Researcher: A tyrosine on a helix of GemA, a regulatory protein from Burkholderiales, sits at the heart of the site this nanobody faces.

The target sequence is: MANHTAAIHILKTKLRLDDDAYRGLLADVVGKRSCSDMSADELLTVRGHLERLVKSYGLPVDGVTRRRRMSPEQFAAARKGLSPRERKVWALWNNLGRAGLVNDTSDRALDHYVGRQVHVSALRFCTGAQLDTLIESLKAWLGRAPK

The starting nanobody is: QVQLQESGGGLVQAGGSLRLSCAASGNSKLGLIVGWYRQAPGKERELVASILSTVVTAYADSVKGRFTISRDNAKNTVYLQMNSLKPEDTAVYYCAADGSGGLFFGPGDEEAYAYWGQGTQVTVSS

Predicted structure:
């Protein structure tokens, strides 16, 4: 709990994010601009995102992960992070937001879209086939962007 | 709505240098992550270089040490300095930008880039 906020600030520094970029990233990930407004689950989500971004740019994550031992339950939860298909859905959703086709790119707004398209209450409940349906729907929508 | 324009491509002899530019038009801001991709005839498009904000960069192994990506926020422009060019660097080079970094999992996540330029041809003769 207390370690997530400290880890997030270390990761922000490793990524060399200024405040505007950092707060924009927080808003994109969990719909909030400050860690002080976040639940423990939201902090974990942000931390996980930043850790993946640090790793993908070849930056060290030491000093953040070395002080943690994952329990079997935490390890199982980390393995249930976003799948490649779920990440693709989010990427397309955010692209629609950048194109001005979607005004609210929050988790809740995406779950409403998911409910309308494939009739489950949240993205995490989608089967692979349902995710493929969402991906094709979002691609088609983005391809119709006339702006 | 972001429109991207690449410039600086052309024909150059092996060992030579080129500097590509990618500028966003209008009041549009380049996003948090900007990448350069390239596609040679008959091949898949591949990541060349990416920059996160202004400092953190990633490069394909094939260009590391020869290419440098940089960003000038005042000019809203990203550059790719290409030195020690080889014939295998011949390709169409594309600039790609995304303004949302939150769900962008890395420089190779091609689907996360919202905006793409039309491409600029780079031809390296032996």
């Amino acid at each position: 709990m207390a370690n997530h906020t400290a880890a997030i600030h270390i990761l922000k520094t490793k990524l060399r994010l200024d405040d505007d970029a950092y707060r924009g990233l927080l808003a994109d990930v969990v719909g909030k601009r400050s860690c002080s407004d976040m639940s423990a689950d939201e902090l974990l989500t942000v931390r996980g995102h930043l850790e993946r971004l640090v790793k993908s740019y070849g930056l060290p994550v030491d000093g953040v992960t070395r002080r943690r031992r994952m329990s079997p339950e935490q390890f199982a939860a980390a393995r249930k992070g976003l799948s490649p298909r779920e990440r693709k859905v989010w990427a397309l959703w955010n692209n629609l937001g950048r194109a001005g086709l979607v005004n609210d790119t929050s988790d809740r707004a995406l779950d409403h879209y998911v409910g309308r398209q494939v009739h489950v209450s949240a993205l995490r409940f989608c089967t692979g086939a349902q995710l493929d349906t969402l991906i094709e729907s979002l691609k088609a929508w983005l391809g119709r962007a006339p702006k | 709505q972001v429109q991207l324009q690449e410039s600086g491509g052309g024909l150059v002899q092996a060992g030579g240098s080129l500097r590509l530019s990618c500028a966003a038009s209008g009041n549009s801001k380049l996003g948090l992550i900007v990448g350069w991709y390239r596609q040679a005839p008959g091949k898949e498009r591949e990541l060349v270089a990416s920059i996160l904000s202004t400092v953190v960069t990633a490069y394909a192994d094939s260009v590391k040490g020869r290419f440098t990506i940089s960003r000038d926020n005042a000019k809203n422009t990203v550059y790719l300095q290409m030195n020690s060019l080889k014939p295998e660097d011949t390709a169409v080079y594309y600039c790609a930008a995304d303004g949302s970094g939150g769900l962008f999992f890395g420089p190779g996540d091609e689907e996360a880039y919202a905006y793409w330029g039309q491409g600029t041809q780079v031809t390296v003769s032996s």

What surrounds that tyrosine?

Modeller: Target Tyr57 hydrogen-bonds to binder Ser50 and lies against binder Leu52, Val56, Ala58 and Pro107, numbering sequentially along each chain. All structures and binding effects here are computed predictions, not measurements.

Researcher: Take L52V with E111I. Binder Leu52, in CDR2, rests on target Leu15 and Tyr57, while Glu111, in CDR3, has no steady partner.

Modeller: The predicted effect is negative. The variant has no reliable placement, so its contacts are unknown, but the shorter valine may fall short of that hydrophobic patch.

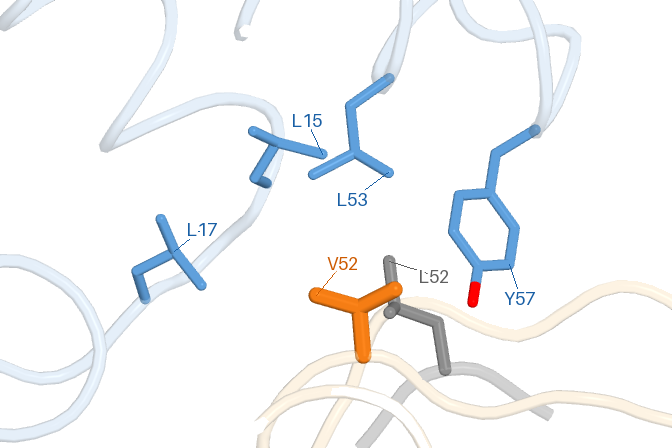
L52V, with the old side chain gray, the new one orange, and target Leu15, Leu17, Leu53 and Tyr57 blue. Dashes in these pictures mark polar contacts in a single prediction; the text counts only contacts that most of the models share.

Researcher: What about G101H and A112V in CDR3? Gly101 grazes target Leu25 and Asp28, and Ala112 makes no consistent contact.

Modeller: They come out about level in the prediction, so the start remains the working design. No dependable structure emerges to explain why.

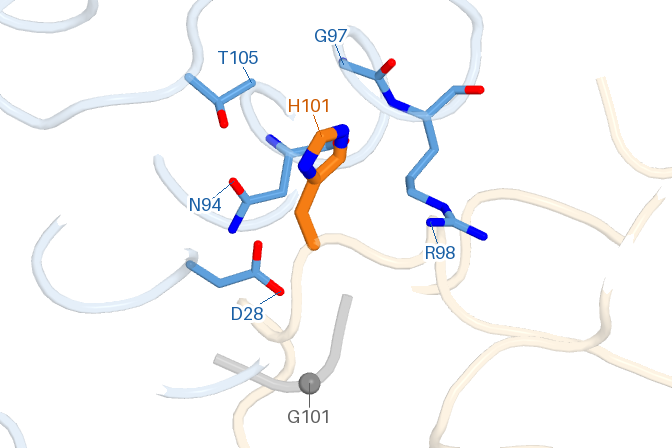
G101H overlaid on the earlier pose, near target Asp28, Asn94 and Arg98.

Researcher: And T57D with L103F? Binder Thr57 brushes target Tyr57, and binder Leu103 just reaches target His49.

Modeller: The pair is expected to hurt. The binding geometry is uncertain, though a charge beside the target's aromatic ring could be costly.

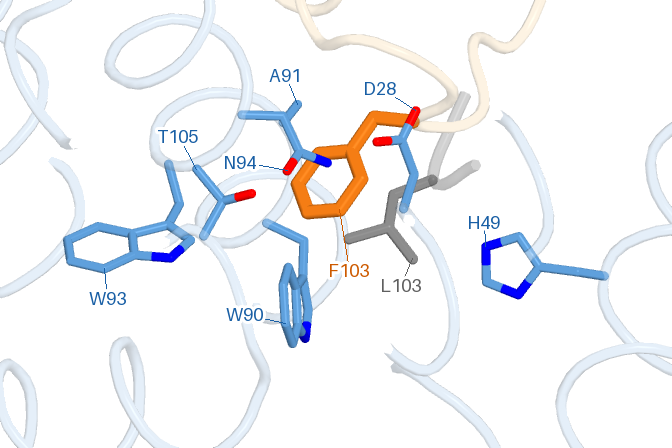
L103F overlaid on the earlier pose, near target His49, Trp90 and Ala91.

Researcher: How do L52I and Y115W fare? Binder Leu52 meets target Leu15 and Tyr57, while CDR3's Tyr115 has no stable contact.

Modeller: This variant is less likely to bind, by the model, and its pose is unresolved. Isoleucine, like valine, branches near the backbone and may fit less well than leucine, but neither change appears alone.

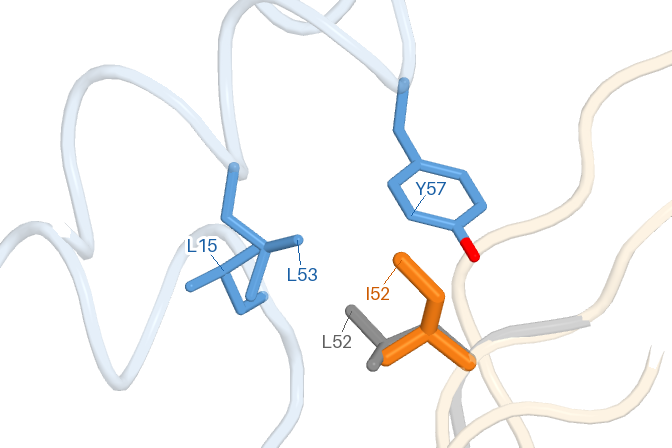
L52I overlaid on the earlier pose, beside target Leu15, Leu53 and Tyr57.

Researcher: Consider G102E and G106S in CDR3. The Gly102 backbone hydrogen-bonds to target His49, and Gly106 skims target Leu53 and Ser56.

Modeller: The predicted effect is roughly neutral, and neither is kept. Without a trustworthy pose, the fate of that hydrogen bond is unknown.

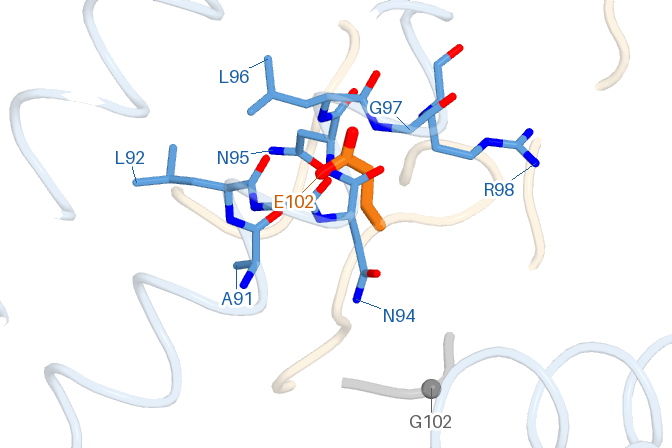
G102E overlaid on the earlier pose, near target Ala91, Asn95 and Arg98.

Researcher: What of T54Q with F105Y? Binder Thr54 has no lasting contact. Binder Phe105 leans on target Arg52 and hydrogen-bonds through its backbone to target Ser56.

Modeller: The variant comes out ahead in the prediction and becomes the working design. The nanobody shifts, setting Tyr105 against target Arg87, while Gln54 still lacks a partner. Tyrosine offers arginine an aromatic face with a polar edge, which may suit this spot, though its contribution isn't isolated.

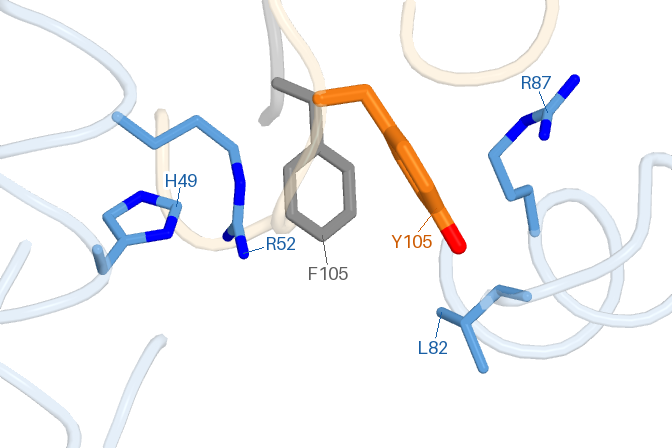
F105Y with target His49, Arg52, Leu82 and Arg87.

Researcher: Then G101Y and D109I? In this pose, binder Gly101 makes a backbone hydrogen bond to target His49, and binder Asp109 forms a salt bridge with target Arg87.

Modeller: Together they are expected to hurt. No clear pose results, but isoleucine cannot form that salt bridge, a plausible cause.

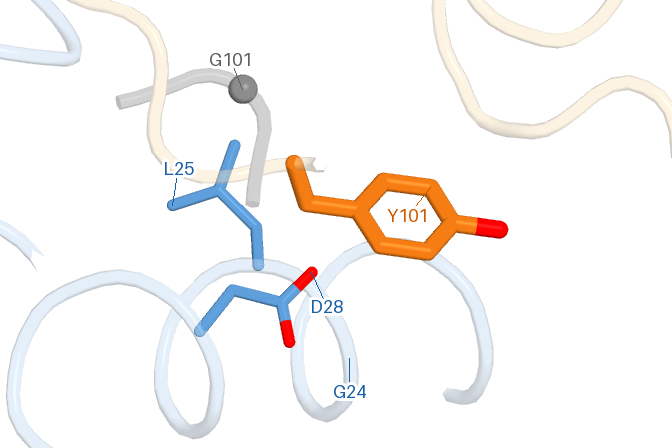
G101Y with target Gly24, Leu25 and Asp28.

Researcher: What happens with S53L and E111D? Binder Ser53 lightly touches target Leu15, Arg16 and Leu17, and binder Glu111 now rests on target Pro84.

Modeller: The predicted effect is strongly negative, with no reliable placement. Aspartate keeps the charge but shortens the reach, and leucine may fit poorly against the target loop. Either could be responsible.

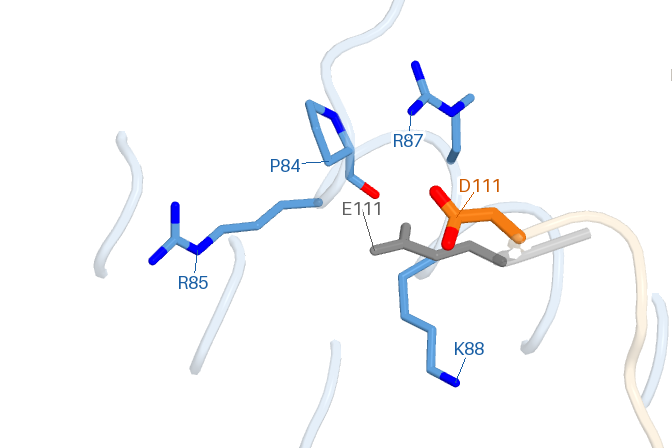
E111D overlaid on the earlier pose, near target Pro84, Arg87 and Lys88.

Researcher: And T57V with A112E? Binder Thr57 grazes target Tyr57, and binder Ala112 grazes target Ala91.

Modeller: That pair comes out behind in the prediction. Its arrangement is uncertain, and such faint original contacts don't explain the loss.

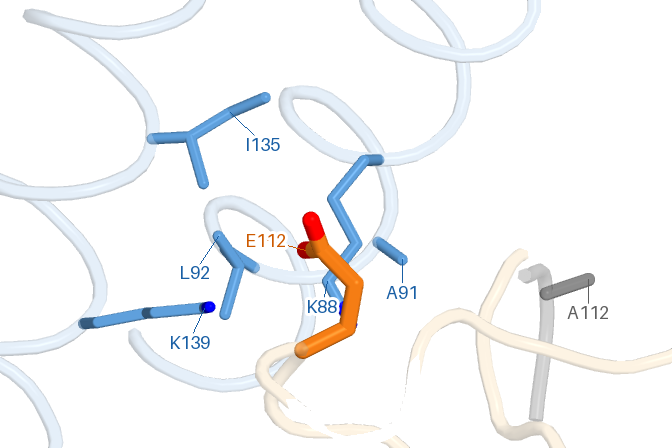
A112E overlaid on the earlier pose, near target Lys88, Ala91 and Lys139.

Researcher: Take S53W and A58K in CDR2. Ser53 skims the target loop around Arg16, and Ala58 sits against target Tyr57.

Modeller: These are expected to help, and both join the working design. The pose moves, with Trp53 lying on target Asp18 and Ala21 and hydrogen-bonding to Asp18. Lys58 keeps the Tyr57 contact and hydrogen-bonds to the backbone of target Ser56. Each side chain combines nonpolar surface with a hydrogen-bond donor, so both may contribute.

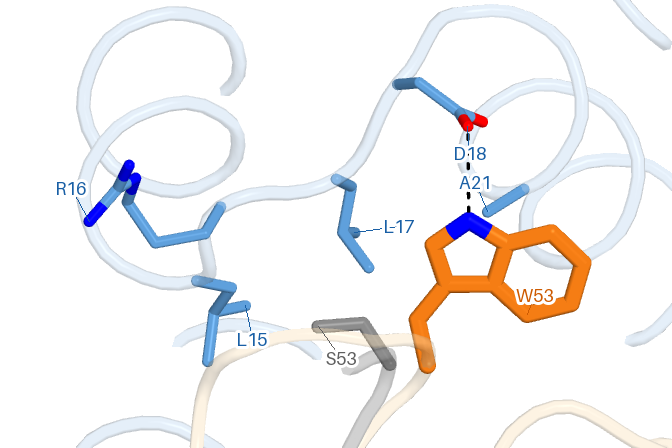
S53W with target Leu15, Arg16, Leu17, Asp18 and Ala21.

Researcher: How about I51F with T57N? Binder Ile51 and Thr57 both only brush target Tyr57.

Modeller: By the model, this variant is much less likely to bind, and it finds no settled pose. Position 51 usually points into a nanobody's core, so a larger ring might distort CDR2.

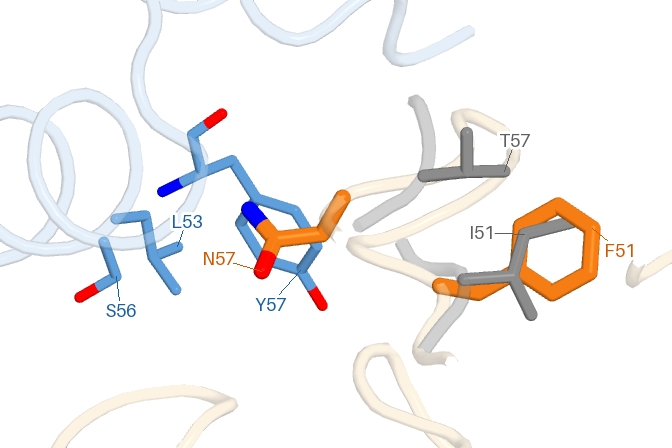
T57N and I51F overlaid on the earlier pose, near target Leu53, Ser56 and Tyr57.

Researcher: In CDR1, what do L32T and I33R do? Leu32 lies against target Leu25, and Ile33 just reaches target Leu53 and Tyr57.

Modeller: They come out far behind in the prediction. The new contacts are unknown, but polar and charged side chains probably suit this hydrophobic surface poorly.

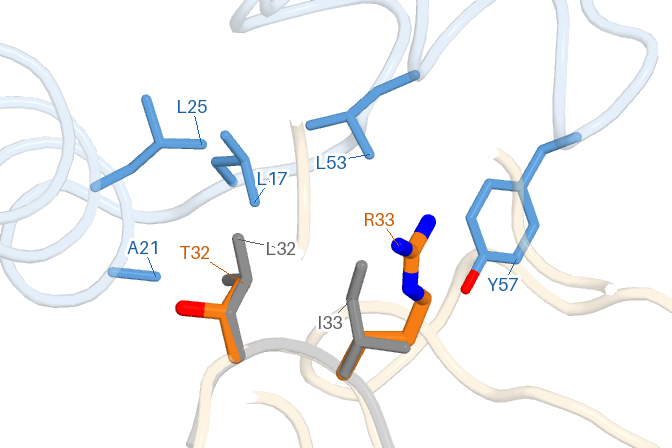
L32T and I33R overlaid on the earlier pose, near target Leu25, Leu53 and Tyr57.

Researcher: And S50T with G102L? Binder Ser50 hydrogen-bonds to target Tyr57, while binder Gly102 now grazes target His49.

Modeller: Predicted binding is about unchanged, so the working design stays. In a shifted pose, Thr50 touches Tyr57 without the hydrogen bond, and Leu102 meets target Leu53. The added packing may offset the lost bond.

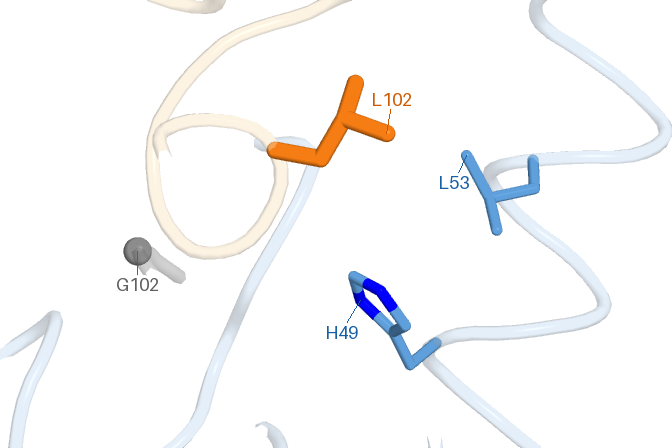
G102L near target His49 and Leu53, with the old binder overlaid on the new pose.

Researcher: What about T57D with Y105T? Binder Thr57 still brushes target Tyr57, and binder Tyr105 now lightly touches target Leu53 and Ser56.

Modeller: This is expected to hurt a great deal, and no dependable pose emerges. Losing the aromatic ring may matter, but T57D also appears in an earlier losing variant, so the cause is ambiguous.

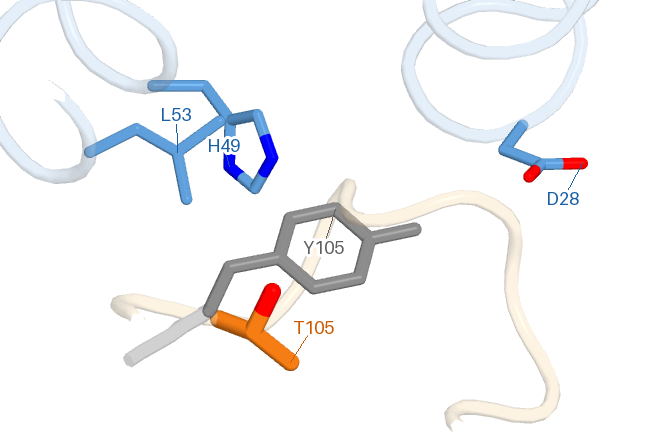
Y105T overlaid on the earlier pose, near target Asp28, His49 and Leu53.

Researcher: Consider G101M and L103G. Binder Gly101 skims target Asp28, and the backbone of binder Leu103 hydrogen-bonds to target His49.

Modeller: The predicted effect is strongly positive, and both are carried forward. The nanobody repositions, laying Met101 across target Ala21, Gly24 and Leu25, with its backbone hydrogen-bonded to Asp28. Gly103 merely brushes target Ala91. Binder Leu52 gains contact with target Leu53, while binder Pro107 leaves target Ser56. Flexible methionine probably fills the hollow over the helix's small residues, and glycine may let the loop adjust, but their shares can't be separated.

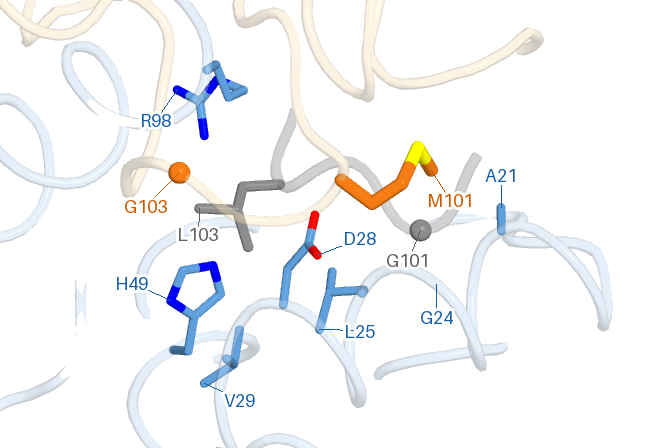
G101M and L103G with target Ala21, Gly24, Leu25, Asp28 and His49.

Researcher: How do S100N and G102I fare? Binder Ser100 rests on target Arg98, and binder Gly102 grazes target Leu25, Asp28, Val29 and His49.

Modeller: The variant falls far behind in the prediction. Asn100 leaves Arg98 and only skims Asp28, while Ile102 presses on Asp28 and makes a backbone hydrogen bond to His49. Larger residues at 102 appear tolerated in earlier designs, so bulk alone is a weak explanation. The lost arginine contact, or isoleucine's branching in this repositioned loop, may be the cost.

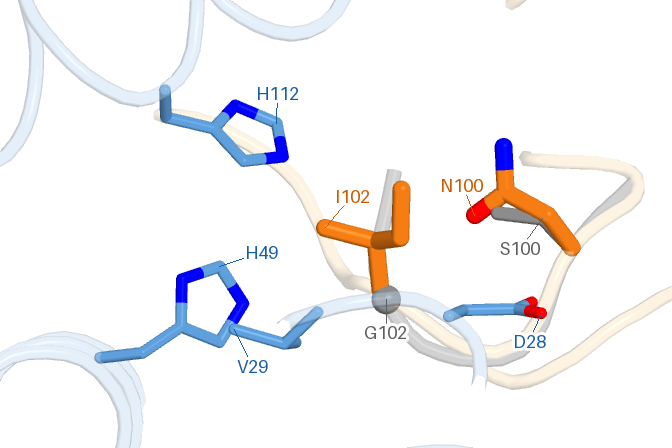
G102I and S100N near target Asp28, Val29 and His49, with the old binder overlaid on the new pose.

Researcher: Which design is best overall?

Modeller: The one carrying S53W, T54Q, A58K, G101M, L103G and F105Y. It comes out far ahead of the start in the prediction, with a confidently modelled interface.

Its sequence is: QVQLQESGGGLVQAGGSLRLSCAASGNSKLGLIVGWYRQAPGKERELVASILWQVVTKYADSVKGRFTISRDNAKNTVYLQMNSLKPEDTAVYYCAADGSMGGFYGPGDEEAYAYWGQGTQVTVSS

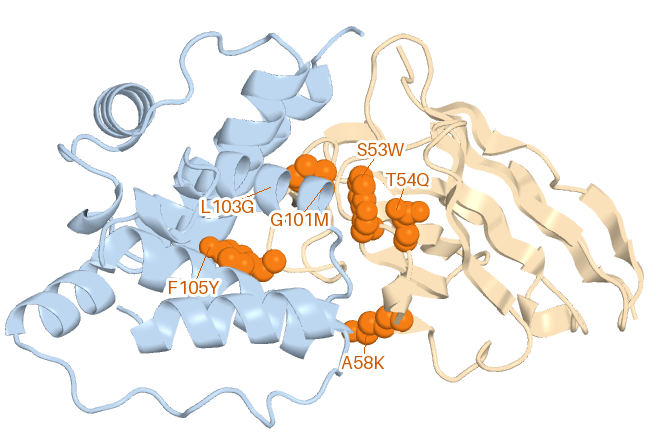
The final complex, with the target pale blue, the binder pale orange and side chains that differ from the start as orange spheres.

Researcher: What does this target want from a binder?

Modeller: The predictions favor a hydrophobic centre, with binder Leu52 and Val56 covering target Leu15 and Tyr57, and binder Ser50, Lys58 and Pro107 surrounding that tyrosine. Beside it, they favor an aromatic hydrogen-bond donor at binder position 53, facing target Asp18, and a flexible nonpolar chain at 101, accompanied by glycine at 103.

Elsewhere, an aromatic residue at binder position 105 appears to suit target His49, Arg52 and Arg87, and a long acidic one at 111 forms a salt bridge with target Lys88. The binder's small Ser100 and Ala112 meet target Arg98 and Asn95, respectively.

The predictions argue against polar replacements at binder positions 32 and 33, valine or isoleucine at 52, and replacing Thr57 or Glu111. Because every variant pairs its changes, each single-position preference remains an inference.